The target was a universal stress protein from Verrucomicrobiota, possibly a single domain of it.

Target sequence: METKQPLTSSLALNRILVPVDFSGFSSKAVRYAVRFAEQFGATLYLLYVLERSSFITGTDGVVITLPEGQMMNTTKTKLAAFAAEEIKEPVPVHTEVRIGRPYEEVINLAREMQVDLIIIATHGYTGLKHVFLGSTAELVVRHAPCPVLVVREKEHEFIAE

Starting binder sequence: MKILDEIEEYLPEFDIELGAYLVETDEGELRVVFEVDAPDDFDAEEIRRRLQEMREELLRRHR

Modelled complex:
């Protein structure tokens, strides 16, 4: 039985990839990444993946296929605005929008940029062993070329207020 | 996937929850996955250091 995790996976953090979906879950993952970037001098890569189903809409029985270029430009603007709102600290940030399957594009970018850490958020209440990661997060963990840090969203913290 | 082993730690002074998990994929590959829940003002170097120690312990257990 072999482990694929390299011995140099000691979190020597130069490049951190954070997949985002514009939700509060991904906002928490971004905030964690910023703390690491501040202390280790890492560059952040924020990635949003447009699934091909996002280009299809319909109403009253009419199916409309949205132009890919327009969707890309709108999404790039939205991601840039999200990054500007979430990241006030003077850390290096790159934003990227890709089209494809979310987990595949996360893995592709991680390999292309030689990312040292992927930080992902889960929707789970009780952590990895009690709540299965979403299918994207599970596939990222399975295929990642680098360590994965899961940021948990605790639901009962919101209820306690 | 299934979790083969784990280390979980709660640091009550800082309200930090940490986890390190040894995971086996359906293809039989091993991964170490980290989990963290911490306040926004956490010290990233302390978390990194503790996670590294937990990873080393998991690997020692399964050499």
């Amino acid at each position: 039985m072999e482990t694929k995790q390299p011995l140099t996976s000691s979190l020597a953090l130069n490049r951190i990839l954070v997949p985002v979906d514009f939700s509060g879950f991904s906002s928490k993952a971004v905030r964690y990444a910023v703390r690491f970037a501040e202390q280790f001098g890492a560059t952040l890569y924020l990635l949003y993946v447009l699934e091909r189903s996002s280009f299809i809409t319909g109403t009253d029985g009419v199916v409309i296929t949205l132009p890919e270029g327009q969707m890309m430009n709108t999404t790039k603007t939205k991601l840039a605005a999200f990054a500007a709102e979430e990241i006030k600290e003077p850390v290096p940030v790159h934003t990227e929008v890709r089209i494809g399957r979310p987990y595949e594009e996360v893995i592709n970018l991680a390999r292309e940029m030689q990312v040292d850490l992927i930080i992902i958020a889960t929707h789970g209440y009780t952590g990895l062993k009690h709540v299965f990661l979403g299918s994207t997060a599970e596939l990222v963990v399975r295929h990642a070329p680098c360590p994965v840090l899961v940021v948990r969203e605790k639901e009962h913290e919101f209820i306690a207020e | 996937m299934k979790i083969l082993d784990e280390i979980e730690e709660y640091l009550p002074e800082f309200d930090i929850e940490l986890g390190a998990y040894l995971v086996e994929t359906d293809e039989g590959e091993l991964r170490v996955v980290f989990e963290v829940d911490a306040p926004d003002d956490f010290d990233a170097e302390e978390i990194r250091r503790r996670l590294q120690e937990m990873r080393e312990e998991l690997l020692r257990r399964h050499r």

All structures and changes in binding described here were predicted computationally, and none was confirmed by measurement.

The first trial introduced G28D into the starting binder, and predicted binding deteriorated sharply. G28, in the binder's third strand, had no steady contact with the target, and the variant could not be placed on the target with confidence. No lost contact explained this, although the binder's fold may need the backbone freedom of glycine here. The starting design remained the baseline.

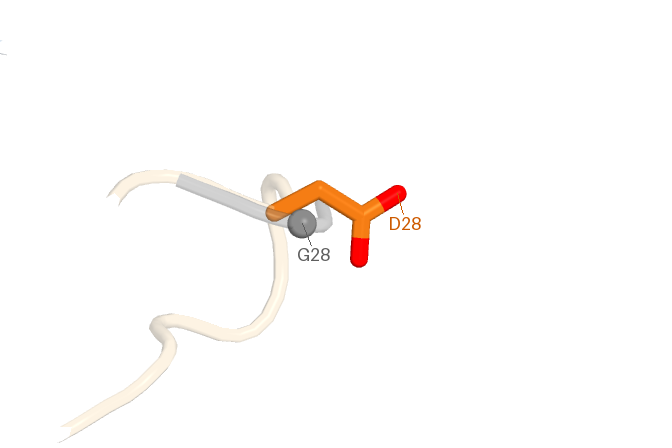
G28D laid onto the earlier design's pose, with the old side chain gray and the new one orange; target residues, blue in the close-ups, were too distant to be drawn. The close-ups each come from a single predicted structure, whose polar contacts are dashed; the text goes by what most predictions agree on, which may be fewer bonds.

With R48I, the modelled association weakened. In the binder's helix, R48 had hydrogen-bonded to the backbone of target L11 and lain against L11 and F40. Isoleucine gave up that bond and reached target L13 and F36 as well, while binder D43 and A44 lost their hydrogen bonds to target Q39. The short, branched side chain may have filled this hydrophobic patch too poorly to offset the losses. It was not kept.

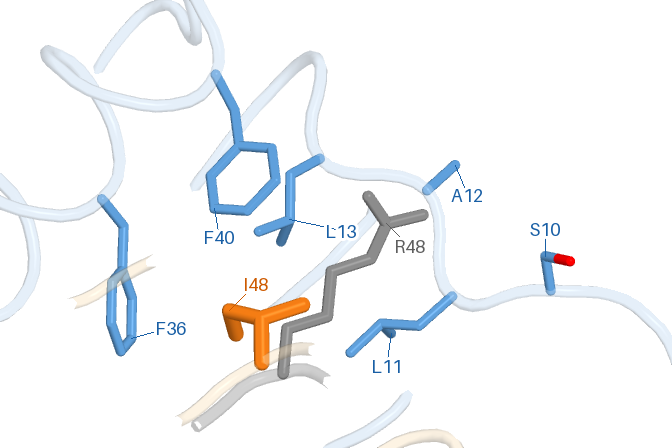
R48I with target S10, L11, A12, L13, F36 and F40.

R48F was predicted to enhance affinity. Phenylalanine also gave up arginine's hydrogen bond and touched the same target residues as isoleucine: L11, L13, F36 and F40. The difference therefore probably lay in fit, with a larger, flat ring better suited to these leucines and aromatic side chains. The variant became the baseline.

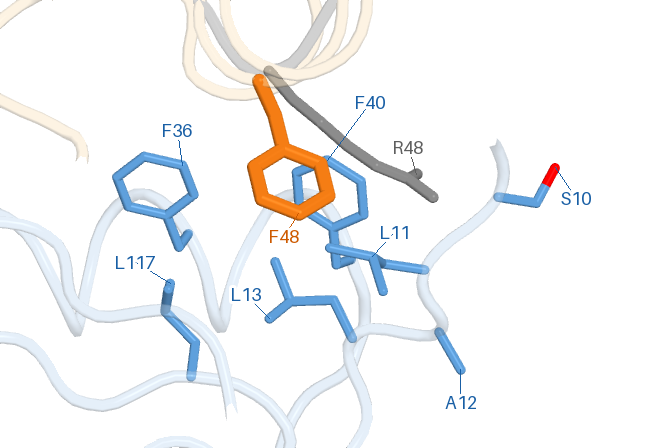
R48F with target S10 to L13, F36, F40 and L117.

For F34V, the prediction was a large loss of binding. In the binder's third strand, F34 formed backbone hydrogen bonds with target V148 and V150 and rested on P147 and L149. Valine preserved the strand pairing and the L149 contact but no longer reached P147. The ring's bulk thus appeared to matter beyond the backbone bonds, and F34 was retained.

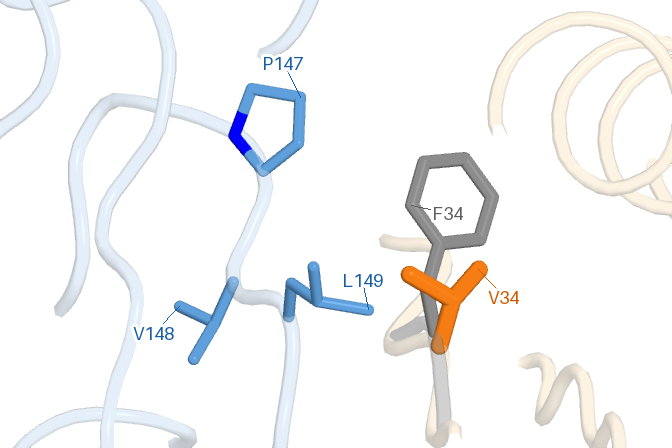
F34V beside target P147, V148 and L149.

With E29K and D43Y together, the computed association deteriorated. Binder position 29, in the third strand, made no steady target contact with either charge. In the loop before the binder's helix, D43 had hydrogen-bonded to target Q39, whereas tyrosine only leaned against it, and binder E45 gained a backbone hydrogen bond to Q39. The lost aspartate bond may have contributed, but the two mutations were not separated. Neither was kept.

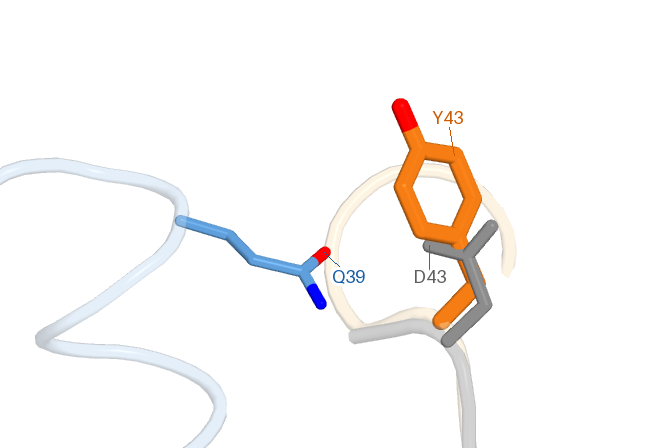
D43Y next to target Q39.

The pair F42Q and D43S was predicted to lower affinity greatly. Binder F42 had nestled against Y32, R35 and F36 of a target helix, with a backbone hydrogen bond to R35. Both new loop residues merely grazed R35, and the bond from D43 to target Q39 disappeared. Removing an aromatic ring from this largely nonpolar surface was a plausible cause, though its share could not be isolated. The baseline was unchanged.

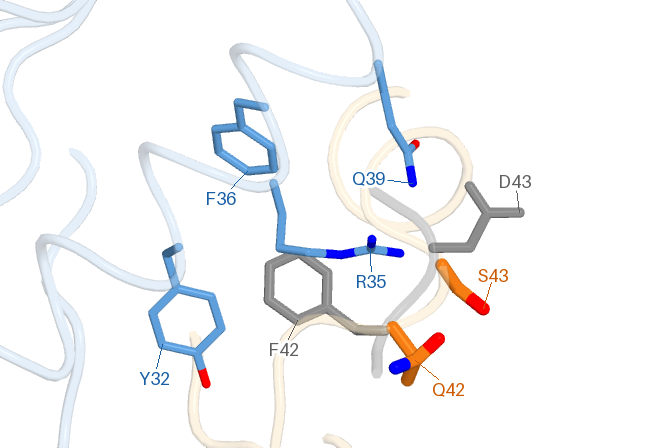
F42Q and D43S facing target Y32, R35, F36 and Q39.

After A44P, predicted binding held steady. At the start of the binder's helix, proline kept alanine's packing against target R35, F36 and Q39 but lost the backbone hydrogen bond to Q39. Proline has no amide hydrogen to donate, yet often suits the first turn of a helix, which may explain the tolerance. It was not adopted.

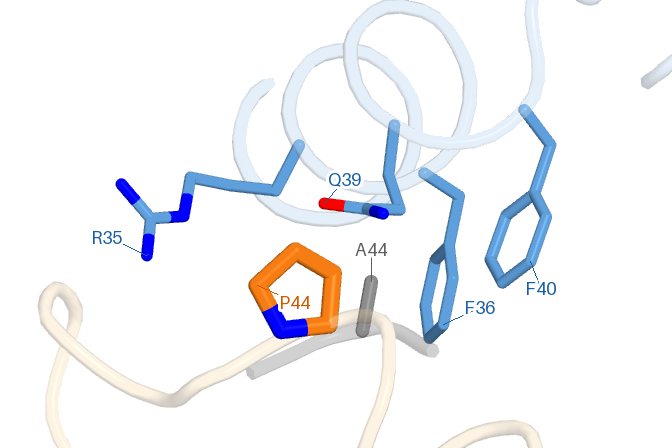
A44P against target R35, F36, Q39 and F40.

With E8Q and L51M, the modelled association improved. E8, in the binder's first strand, had only brushed target K129, and glutamine made no steady contact. In the binder's helix, L51 had scarcely reached target L149, whereas methionine packed against it; binder V36 and A38 also gained contacts with target V151 and Y32, respectively. A longer, flexible nonpolar side chain may have closed a gap, but neither mutation was tested alone. Both joined R48F in the baseline.

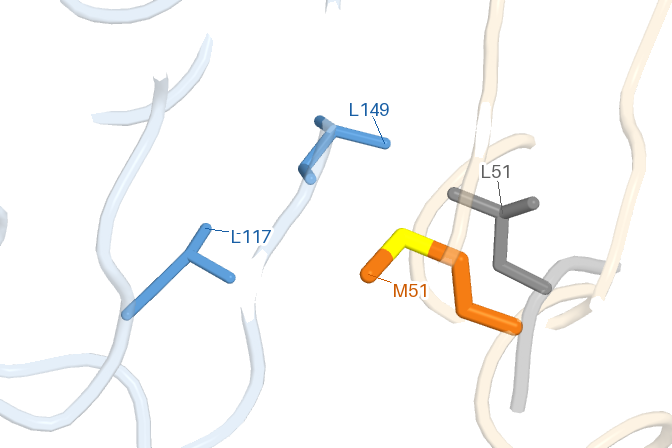
L51M near target L117 and L149.

E35T was predicted to preserve affinity. From the binder's third strand, E35 had formed a salt bridge with target R152, hydrogen-bonded to the backbone of L128, and packed along G127, L128 and R152. Threonine made only packing contacts, with target V131 and R152. The glutamate's polar bonds apparently contributed little net benefit, but the mutation offered no gain and was set aside.

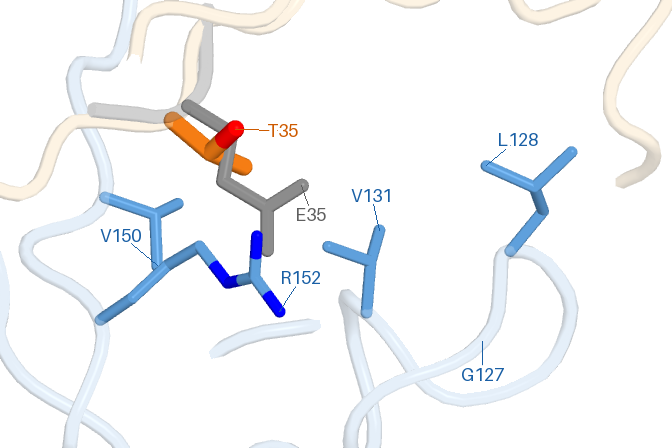
E35T with target G127, L128, V131, V150 and R152.

For E17Y, computed binding was essentially unchanged. E17, in the binder's second strand, had also formed a salt bridge with target R152. Tyrosine lay against that arginine instead, and binder E35 gained a hydrogen bond to target Y125. Either the new contacts compensated or the salt bridge was worth little. The baseline kept E17.

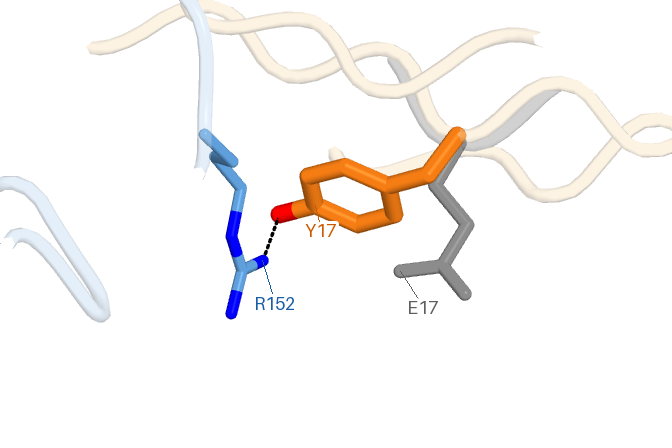
E17Y beside target R152.

With E17D, the modelled association again held. The shorter aspartate kept the negative charge but made only marginal contact with target R152. Since neither replacement at this position preserved the salt bridge, it was probably dispensable, as ion pairs exposed to water often are. The mutation was not carried forward.

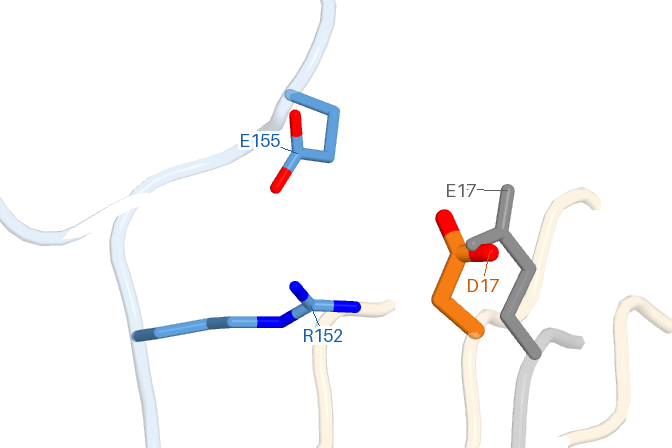
E17D with target R152 and E155.

E35Q was predicted to leave affinity about the same. Glutamine remained against target R152 but lost the salt bridge, the hydrogen bond to L128, and the packing on G127 and L128. Together with the threonine result, this suggested that binder position 35 did not require a charge. The baseline kept E35.

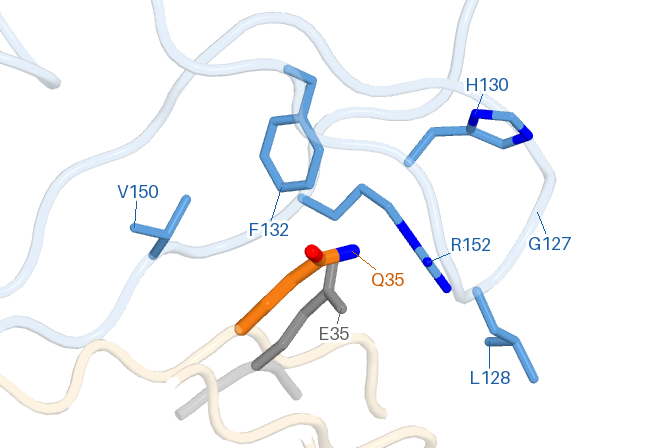
E35Q among target G127, L128, H130, F132, V150 and R152.

For R31N, predicted binding improved. In the binder's third strand, R31 had hydrogen-bonded to the backbone of target R142 and A144; asparagine bonded to that of A144 and C146, just ahead of the target strand that paired with the binder. Binder D26 also gained a backbone hydrogen bond with target R142 and packing against H143. A short, neutral amide may have let the neighbouring binder loop settle closer, while removing a positive charge near target R142. R31N entered the baseline.

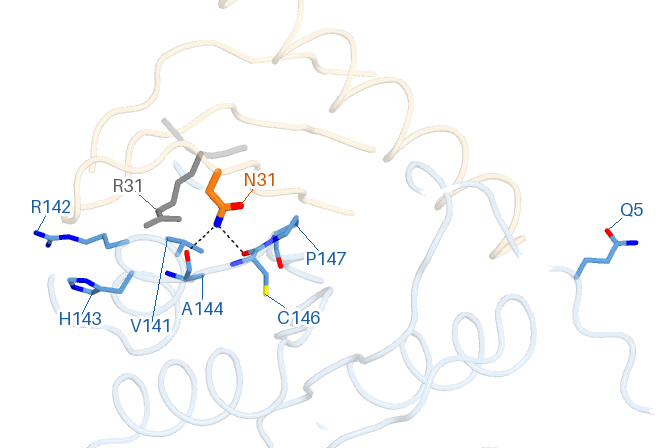
R31N with target Q5, V141 to A144, C146 and P147.

With D15V and D26A, the computed association weakened. Binder position 15, in the second strand, had no steady target contact before or after. In the binder's loop, alanine kept the backbone bond of D26 to target R142, but lost the salt bridge and the packing on R142 and H143. Flanking binder residues T25 and E27 lost packing there too. Loosening of this loop was a likely contributor, although an effect of D15V could not be excluded. Both were discarded.

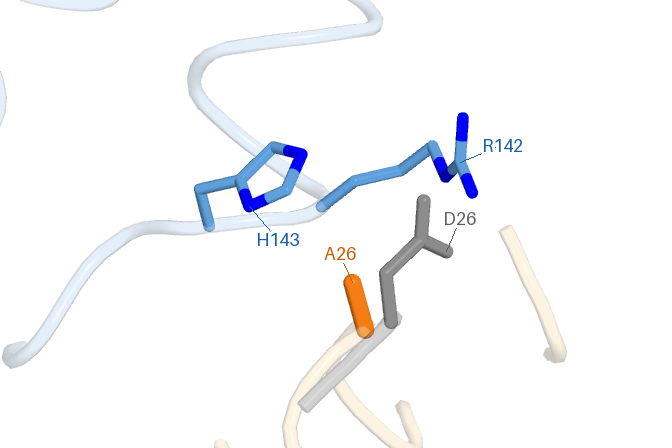
D26A facing target R142 and H143.

D37Q was predicted to maintain affinity. At the end of the binder's third strand, D37 had rested on target R152. Glutamine instead hydrogen-bonded to the backbone of target E153 and lay along E153 and K154, while binder E35 lost its bond to target Y125. The exchange of contacts at this polar edge appeared to be roughly even, and it was not adopted.

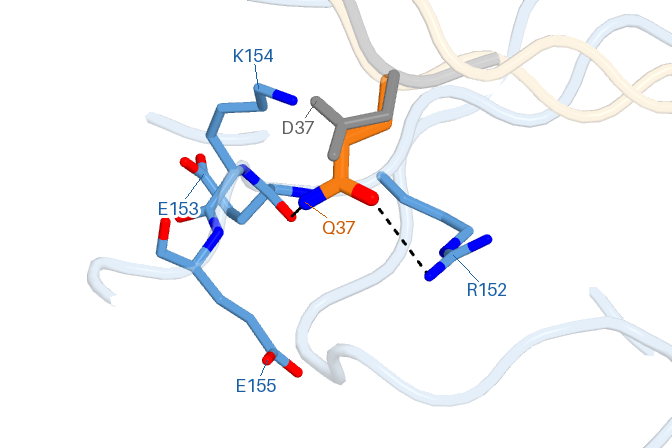
D37Q alongside target R152, E153, K154 and E155.

After Y21R, modelled binding stayed about level. Y21, in the binder's second strand, had packed against target L128, whereas arginine found no steady partner. Binder I3 also lost its L128 contact, and binder E6 its salt bridge to target K129. These losses did not account for the neutral result unless the patch contributed little. The baseline was retained.

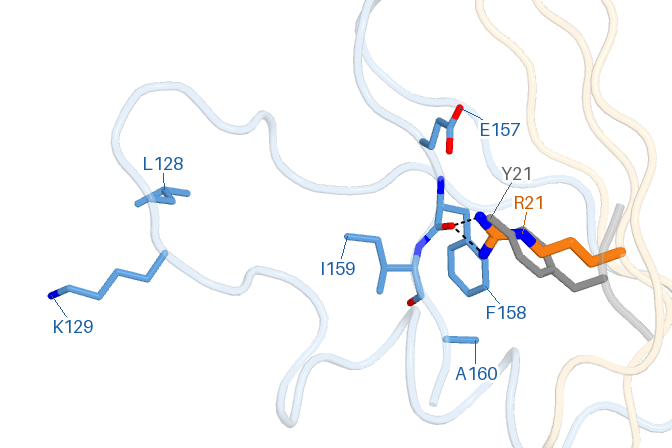
Y21R with target L128, K129 and E157 to A160.

The best design carried E8Q, R31N, R48F and L51M, and was predicted to bind far better than the starting design, with a confidently modelled interface.

Final binder sequence: MKILDEIQEYLPEFDIELGAYLVETDEGELNVVFEVDAPDDFDAEEIFRRMQEMREELLRRHR

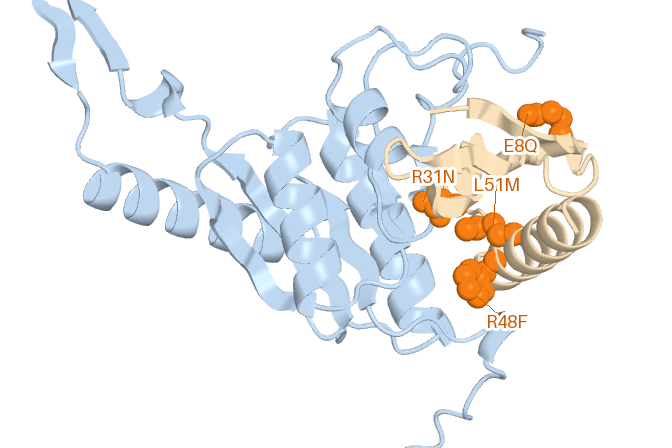
The final complex, with the target pale blue, the binder pale orange and the side chains that differ from the start as orange spheres.

For this target, the predictions favored a binder strand paired with target V148 to R152 through the backbone of binder V32, F34 and V36, supported by large nonpolar side chains. An aromatic ring was preferred to valine at binder position 34, over target L149, and to arginine or isoleucine at position 48, against target L11, L13, F36 and F40. Asparagine was favored at binder position 31, bonding to the backbone of target A144 and C146. Evidence from paired mutations was less certain, but supported binder F42 against target Y32 and R35, binder M51 near target L117 and L149, and binder D26 against target R142 and H143.

The predictions argued against replacing binder G28 with aspartate or shrinking the aromatic anchors, and both variants that replaced binder D43 fared worse, though neither changed it alone. Binder positions 17, 21, 35, 37 and 44 tolerated the substitutions tried. Individual salt bridges to target R152 appeared to matter much less than close hydrophobic packing beside the paired strands.